A methionine, its flexible, oily side chain projecting from a long helix, marks this binding site on a J domain-containing protein from an unclassified Wolbachia. The binder is a helical minibinder of 90 residues. All structures and binding effects described here are computed, not measured.

Target sequence: MTKNHYDLLNVKQNATLSEIEEAYEKLYKKYEDYASLKGESELMKRCDEWLSIENAYKKIKHEKEQAIARAVSITGKMLSDLKTKDVQD

Starting binder: MSLVEKIKEIIDEIAEEEDEEEVYNIIEENLNEDFVENMASNPDKLEELEIIVDYLKDKIKKAKSKKERKNLLKIAIKLYKSALKLLEKQ

Predicted structure:
């Protein structure tokens, strides 16, 4: 069963980048404790789980950063178009 | 009522408002950095932002008075500055 990237980080799809960073940091601290692992099988499972979390974090972070840049572009283009309209009139 | 429709009504209210302090309050309450951050949360919300921006742009182009145009331009500038502030935090 494959969880979506947001479920892997325990965040809502509409989470802010700040909330994503906080969730990632919380999981990082949970997964950095290797002293409690008793065998190779448990260690490999922990590594696999962390790799999935790390991949989800990188993908979501990239998507949120792109979305913010897009919002800047949308609002900036509006201002640019308004200046062009003024010139044409 | 959808978010897009609610924001269009707020834009219409701002366009007709005579009191500059009230214009500021309505913008700060409804069209702030938190609003822009929510609109930048996923592709569907970005599409809604595009619709709102297109509505605002058209209303500015059709404005009949200096006051109406000034009020609407305050919105456009606030949205852009809010988006830039979010980008700066990255």
């Amino acid at each position: 069963m494959t969880k979506n990237h947001y479920d892997l980080l325990n965040v809502k799809q509409n989470a802010t980048l700040s909330e994503i960073e906080e969730a990632y940091e919380k999981l990082y601290k949970k997964y950095e404790d290797y002293a409690s692992l008793k065998g190779e099988s448990e260690l490999m499972k922990r590594c696999d789980e962390w790799l999935s979390i790390e991949n989800a974090y990188k993908k979501i972070k990239h998507e949120k950063e792109q979305a913010i840049a897009r919002a800047v572009s949308i609002t900036g283009k509006m201002l640019s178009d308004l200046k062009t309209k003024d010139v044409q009139d | 009522m959808s978010l897009v429709e609610k924001i269009k009504e707020i834009i219409d209210e701002i366009a007709e408002e005579e009191d500059e302090e009230e214009v500021y309050n309505i913008i700060e309450e409804n069209l702030n950095e938190d609003f822009v951050e929510n609109m930048a949360s996923n592709p569907d919300k970005l599409e809604e932002l595009e619709i709102i921006v297109d509505y605002l742009k058209d209303k500015i182009k059709k404005a009949k008075s200096k006051k109406e145009r000034k009020n609407l331009l305050k919105i456009a500038i606030k949205l852009y500055k809010s988006a830039l502030k979010l980008l700066e935090k990255q």

Residues belong to the binder unless labelled as the target's. At the start, helices 4 and 5 lie along the target helix, with V53, L56, K57 and A76 around that methionine, target M78. Helix 3 and the following loop reach the target loop bearing N14 and T16. Each variant is made from the incumbent, the best design so far, and its changes are kept only if it does better.

Binding-wise, the Y80S variant is predicted to be about unchanged. On helix 5, tyrosine lies against target T75, G76 and L79, and serine still reaches T75 and L79. The ring thus seems dispensable, though removing it gains nothing.

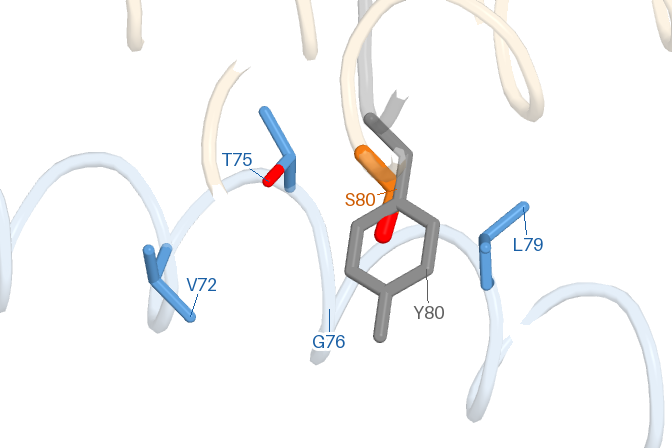
Y80S beside target V72, T75, G76 and L79, with the old side chain gray, the new one orange and target residues blue. Throughout, dashed lines are the polar contacts of just the one model drawn; a bond that most other predictions lack is treated as absent in the text.

Should L87F be adopted, the target is expected to be held about equally tightly. Phenylalanine keeps this helix 5 position's contacts with target I68 and V72 and adds target A69. Leucine apparently covers this nonpolar patch well enough.

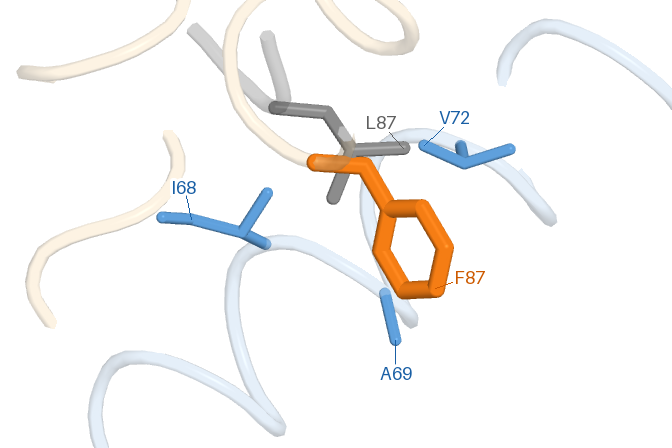
L87F with target I68, A69 and V72.

Per the model, E37D probably boosts affinity for the target. Glutamate on helix 3 merely rests against target T16. Aspartate keeps that contact, hydrogen-bonds to the backbone of target L17, and engages target K64 through both a salt bridge and its own backbone. The charge is the same, so the gain plausibly comes from a shorter side chain placing it better. This variant becomes the incumbent.

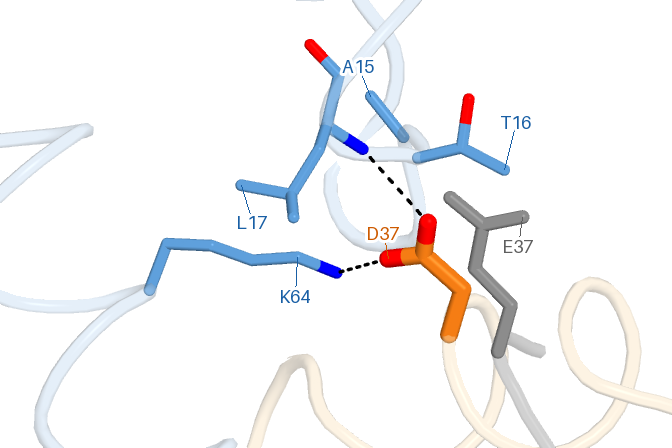
E37D with target A15, T16, L17 and K64.

After D37E, N42S and L87K, the binder is predicted to bind more loosely. Glutamate gives up aspartate's polar bonds, loop residue 42 leaves target Q13, and lysine at 87 keeps target V72 but loses I68. Undoing E37D could explain the decline, though the other changes may contribute.

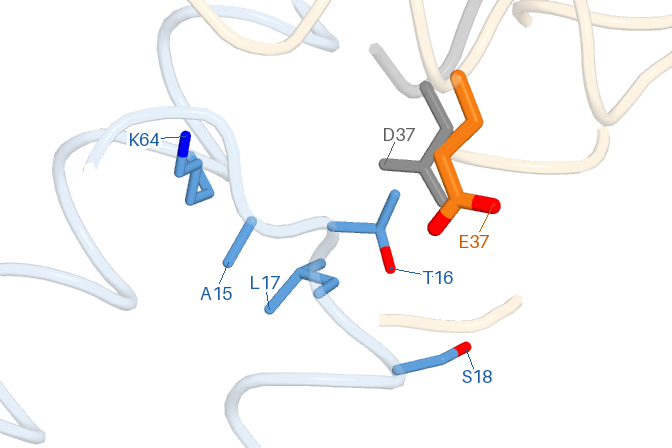
D37E with target A15, T16, L17, S18 and K64.

In computed binding, the L46M variant is essentially unchanged. Leucine on helix 4 sits against target A67, R70 and A71, and methionine retains R70 and A71. Another flexible nonpolar side chain seems an adequate substitute, but the incumbent keeps leucine.

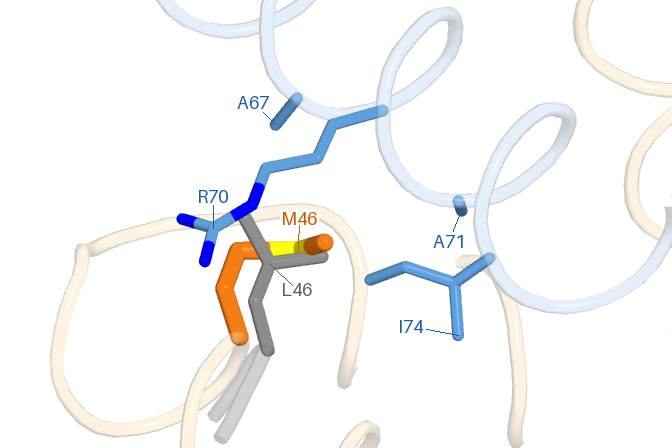
L46M with target A67, R70, A71 and I74.

Should V53L, L56M and K57H be adopted, the predicted hold on the target will be far weaker. The original helix 4 residues all touch target M78, and K57 pairs with target D81. The variant has no reliable bound position, so its contacts are unknown. Crowding around the target methionine and loss of the salt bridge are both possible causes.

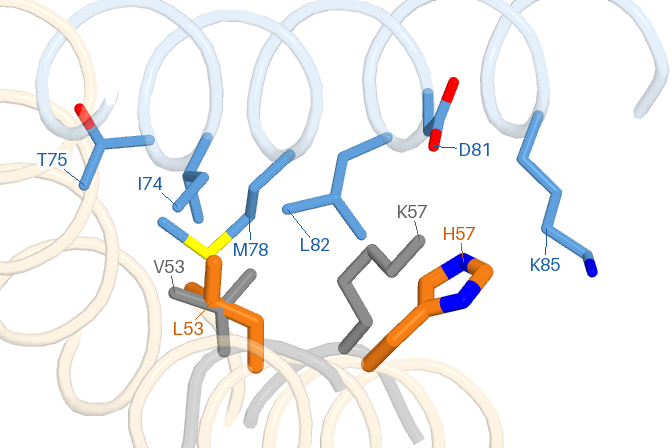
K57H and V53L, laid onto the earlier design's pose, near target I74, M78, D81 and L82.

Per the model, E47D probably does not alter affinity. Glutamate on helix 4 has no lasting target contact, whereas aspartate forms a salt bridge with target R70. An extra ion pair can be worth little where water competes for both charges.

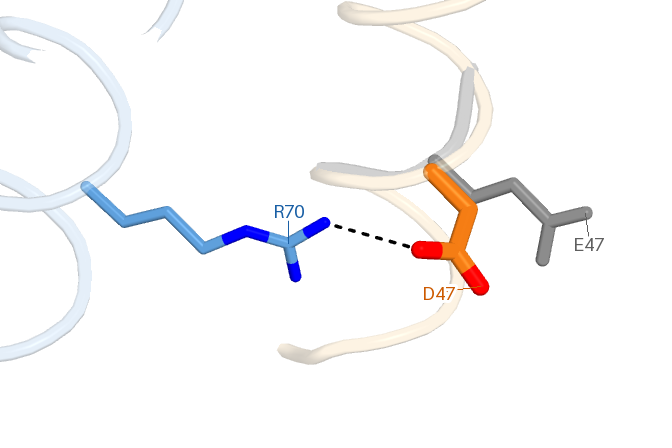
E47D with target R70.

After L46F, L49V and L87R, the modelled binder likely binds far more loosely. Position 46 loses target A67 and A71, position 49 loses target A71, and position 87 loses target I68. The salt bridge from E50 to target R70 also goes. Poorer coverage of the nonpolar face is a reasonable explanation, but no single change can be blamed.

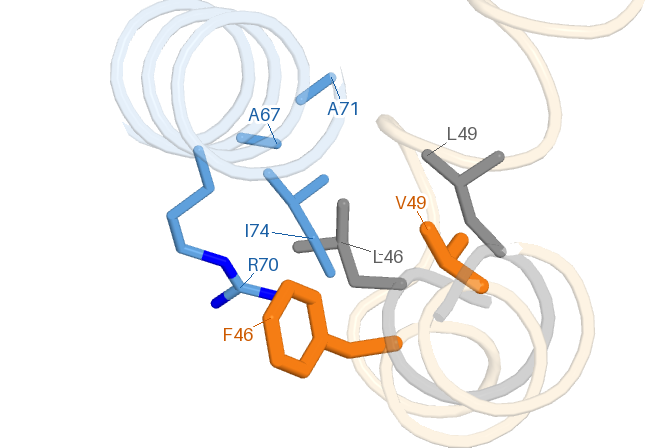
L46F and L49V with target A67, R70, A71 and I74.

Binding-wise, the L79T variant is computed to be much the same. Leucine on helix 5 only grazes target T75, and threonine only grazes target T75 and M78, so there is probably little packing to lose.

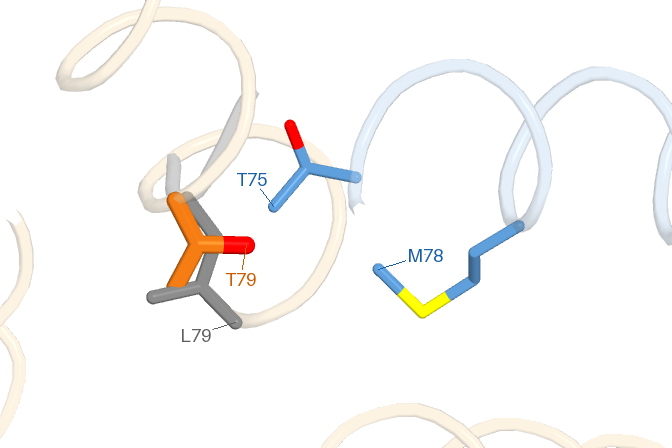
Binder L79T with target T75 and M78.

Should K45L, I60V and K61Q be adopted, the target is expected to be held more tightly. Neither of these helix 4 lysines has a persistent target contact in the incumbent. Now L45 meets target N14, Q61 meets target K85, and V60 keeps isoleucine's contact with target L82. Hydrogen bonds also appear from N38 to the backbone of target N14 and from S41 to target K64. Better seating on the target loop, or less positive charge near target K85, may help, but the effects cannot be separated. All three changes join E37D in the incumbent.

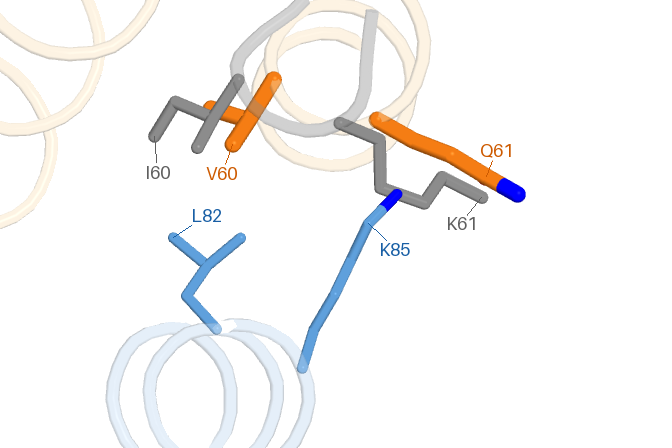
K61Q and I60V with target L82 and K85.

Per the model, L46Y, K57Q and A76M together probably lower affinity greatly. In the incumbent, L46 covers target A67, R70 and A71, while K57 and A76 flank target M78. The variant cannot be placed with confidence. The bulkier residues may not fit, and glutamine lacks the charge to pair with target D81.

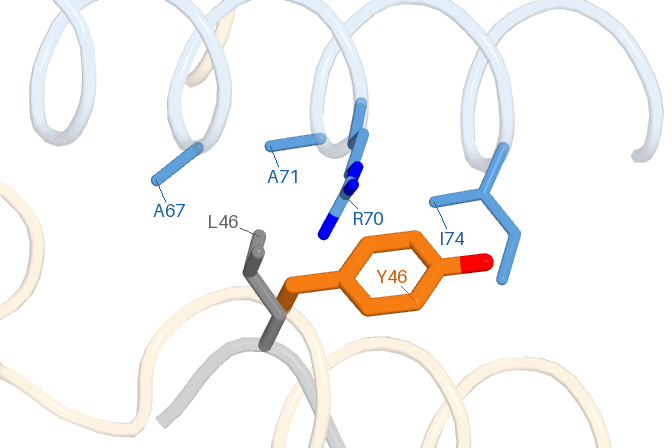
L46Y with target A67, R70, A71 and I74.

After D34K, D37E and Y80H, much looser binding is predicted. Position 34 on helix 3 loses its faint touch on target T16. Histidine adds hydrogen bonds to target T75 and the backbone of target G76, while glutamate trades aspartate's bonds to target L17 and K64 for one to target S18. The new bonds apparently fail to repay what the combination costs.

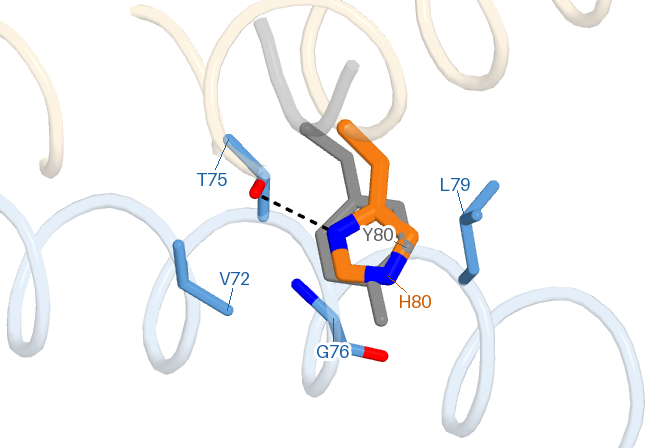
Y80H with target V72, T75, G76 and L79.

In predicted binding, the variant with S41N, A83I and L84F is severely impaired. The enlarged helix 5 residues keep their partners, target A71 and V72. Loop residue 41 moves from target N14 and K64 to target T16 and S18, and D37 loses target T16 and L17. Added bulk at any of these positions could be unseating the binder.

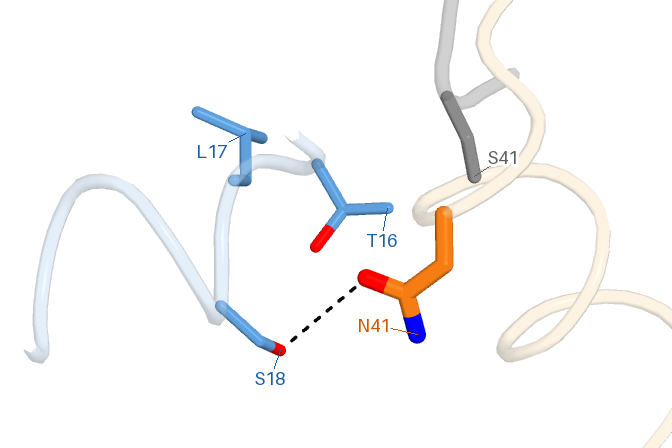
S41N, with the old binder laid onto the new pose, near target T16, L17 and S18.

Should S41A be adopted, the target is predicted to be held far more weakly. Alanine still touches target N14 but has no hydroxyl to bond with target K64. N38 and L45 also lose target N14, suggesting that serine helps organize the surrounding network.

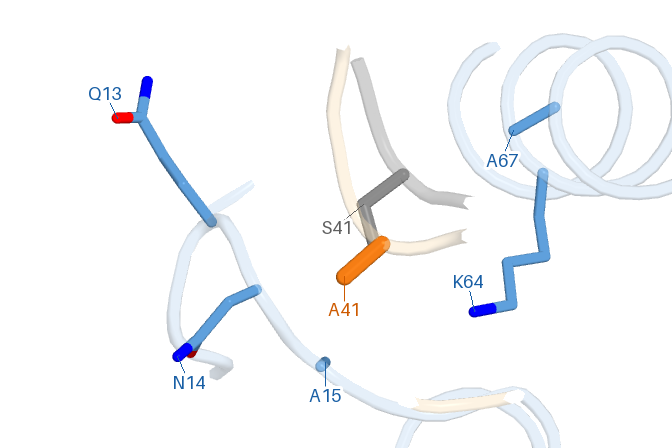
S41A with target Q13, N14, A15, K64 and A67.

Per the model, E50F probably lowers affinity sharply. Glutamate on helix 4 forms a salt bridge with target R70 and leans on target I74. With phenylalanine, no dependable complex emerges. The lost charge, the ring's bulk or both may be responsible.

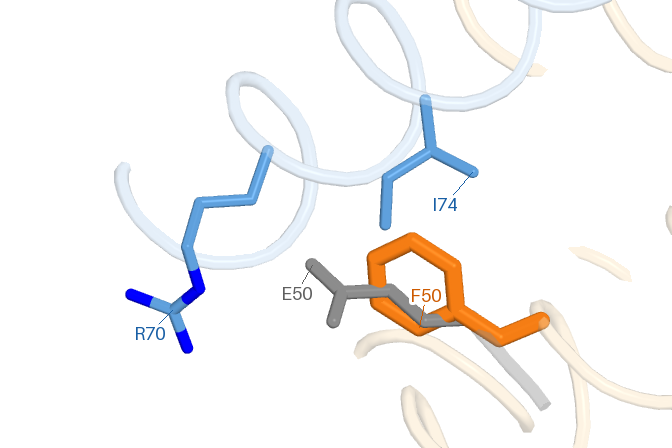
E50F with target R70 and I74.

After L86V, the binder is expected to bind much more loosely. Leucine on helix 5 spans target L17 and I68, whereas valine reaches only I68. D37 also loses its bonds to target K64, so leucine's reach may support the polar network. Valine's lower helix propensity could matter too.

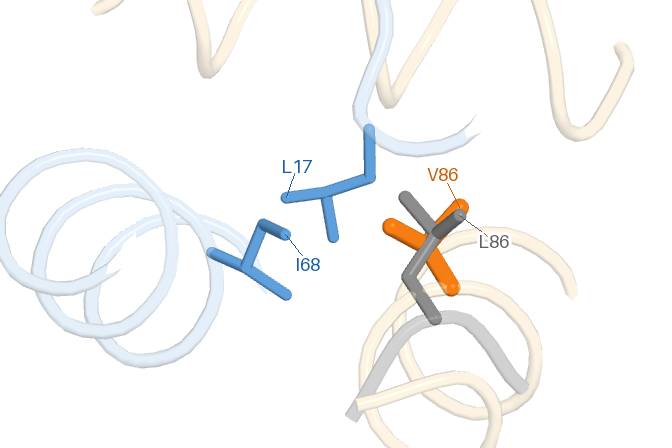
L86V with target L17 and I68.

Binding-wise, the variant with L79F, Y80R and L84F is predicted to be heavily impaired. Position 79 goes from resting on target M78 to brushing it. Arginine keeps tyrosine's partners and bonds to the backbone of target V72, which position 84 still touches. Farther off, S41 loses its bond to target K64. The local contacts alone do not explain so large a drop.

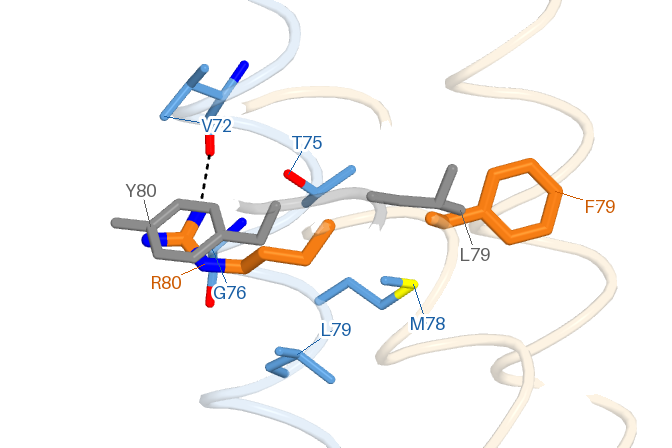
Binder Y80R and L79F with target V72, T75, G76, M78 and L79.

Should L73G be adopted, the computed hold on the target will be far weaker. Leucine only skims target L82, and glycine only skims target L79 and L82, yet the binder shifts and D37 loses target T16 and L17. Glycine may destabilize helix 5 or leave a gap in the binder's own packing.

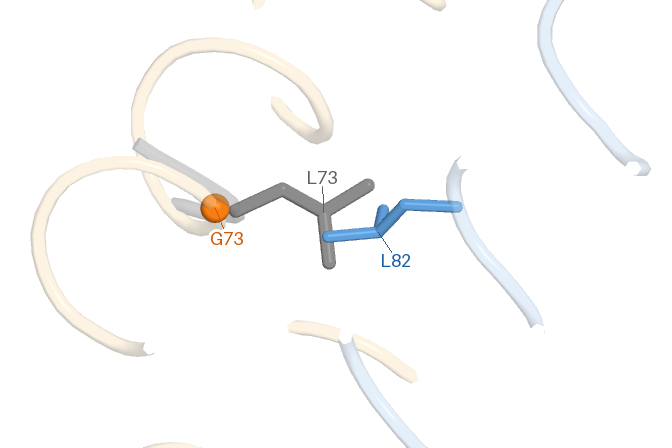
L73G, with the old binder laid onto the new pose, beside target L82.

Per the model, L46Q probably lowers affinity a great deal. Glutamine keeps target R70 and reaches I74 but leaves target A67 and A71. The binder shifts, and D37 again loses target T16 and L17. Since methionine is tolerated here, polarity is a likelier problem than length.

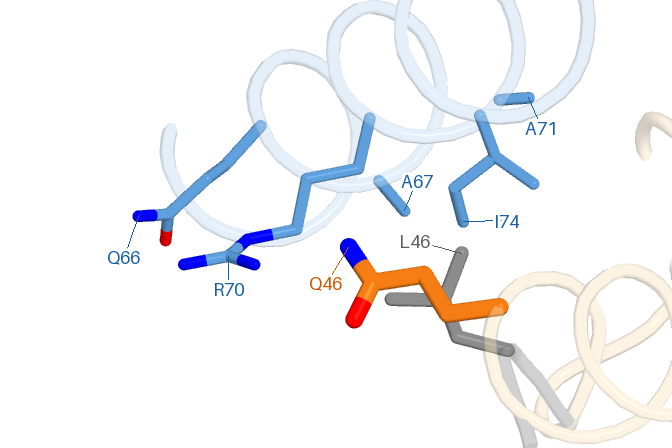
L46Q with target Q66, A67, R70, A71 and I74.

The best design overall carries E37D, K45L, I60V and K61Q. It is predicted to bind far better than the start, with a confidently modelled interface.

Final binder: MSLVEKIKEIIDEIAEEEDEEEVYNIIEENLNEDFVDNMASNPDLLEELEIIVDYLKDKVQKAKSKKERKNLLKIAIKLYKSALKLLEKQ

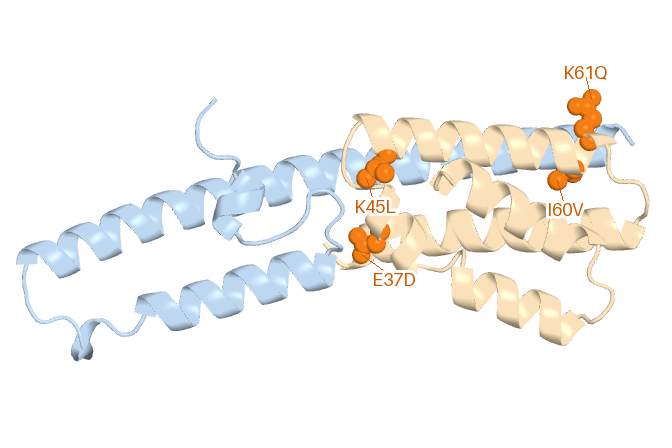
The final complex, with the target pale blue, the binder pale orange and side chains that differ from the start as orange spheres.

For this target, the predictions favor short, precisely placed polar groups around target K64 and the neighbouring loop: aspartate at 37 and serine at 41, with leucine at 86 spanning target L17 and I68. Along the target helix, they favor a flexible nonpolar residue at 46 and glutamate at 50 facing target R70. L49, V53, L56, A76, A83 and L87 supply further nonpolar packing, and K57 pairs with target D81, although the case for keeping these rests on combined changes. L45, V60 and Q61 are likewise favored as a set.

Positions 47, 79, 80 and 87 each tolerate a substitution without predicted gain. The predictions argue against lengthening 37, removing the hydroxyl at 41, making 46 polar, putting an aromatic ring at 50 or shortening 86. They also disfavor glycine at 73, even though that position hardly meets the target.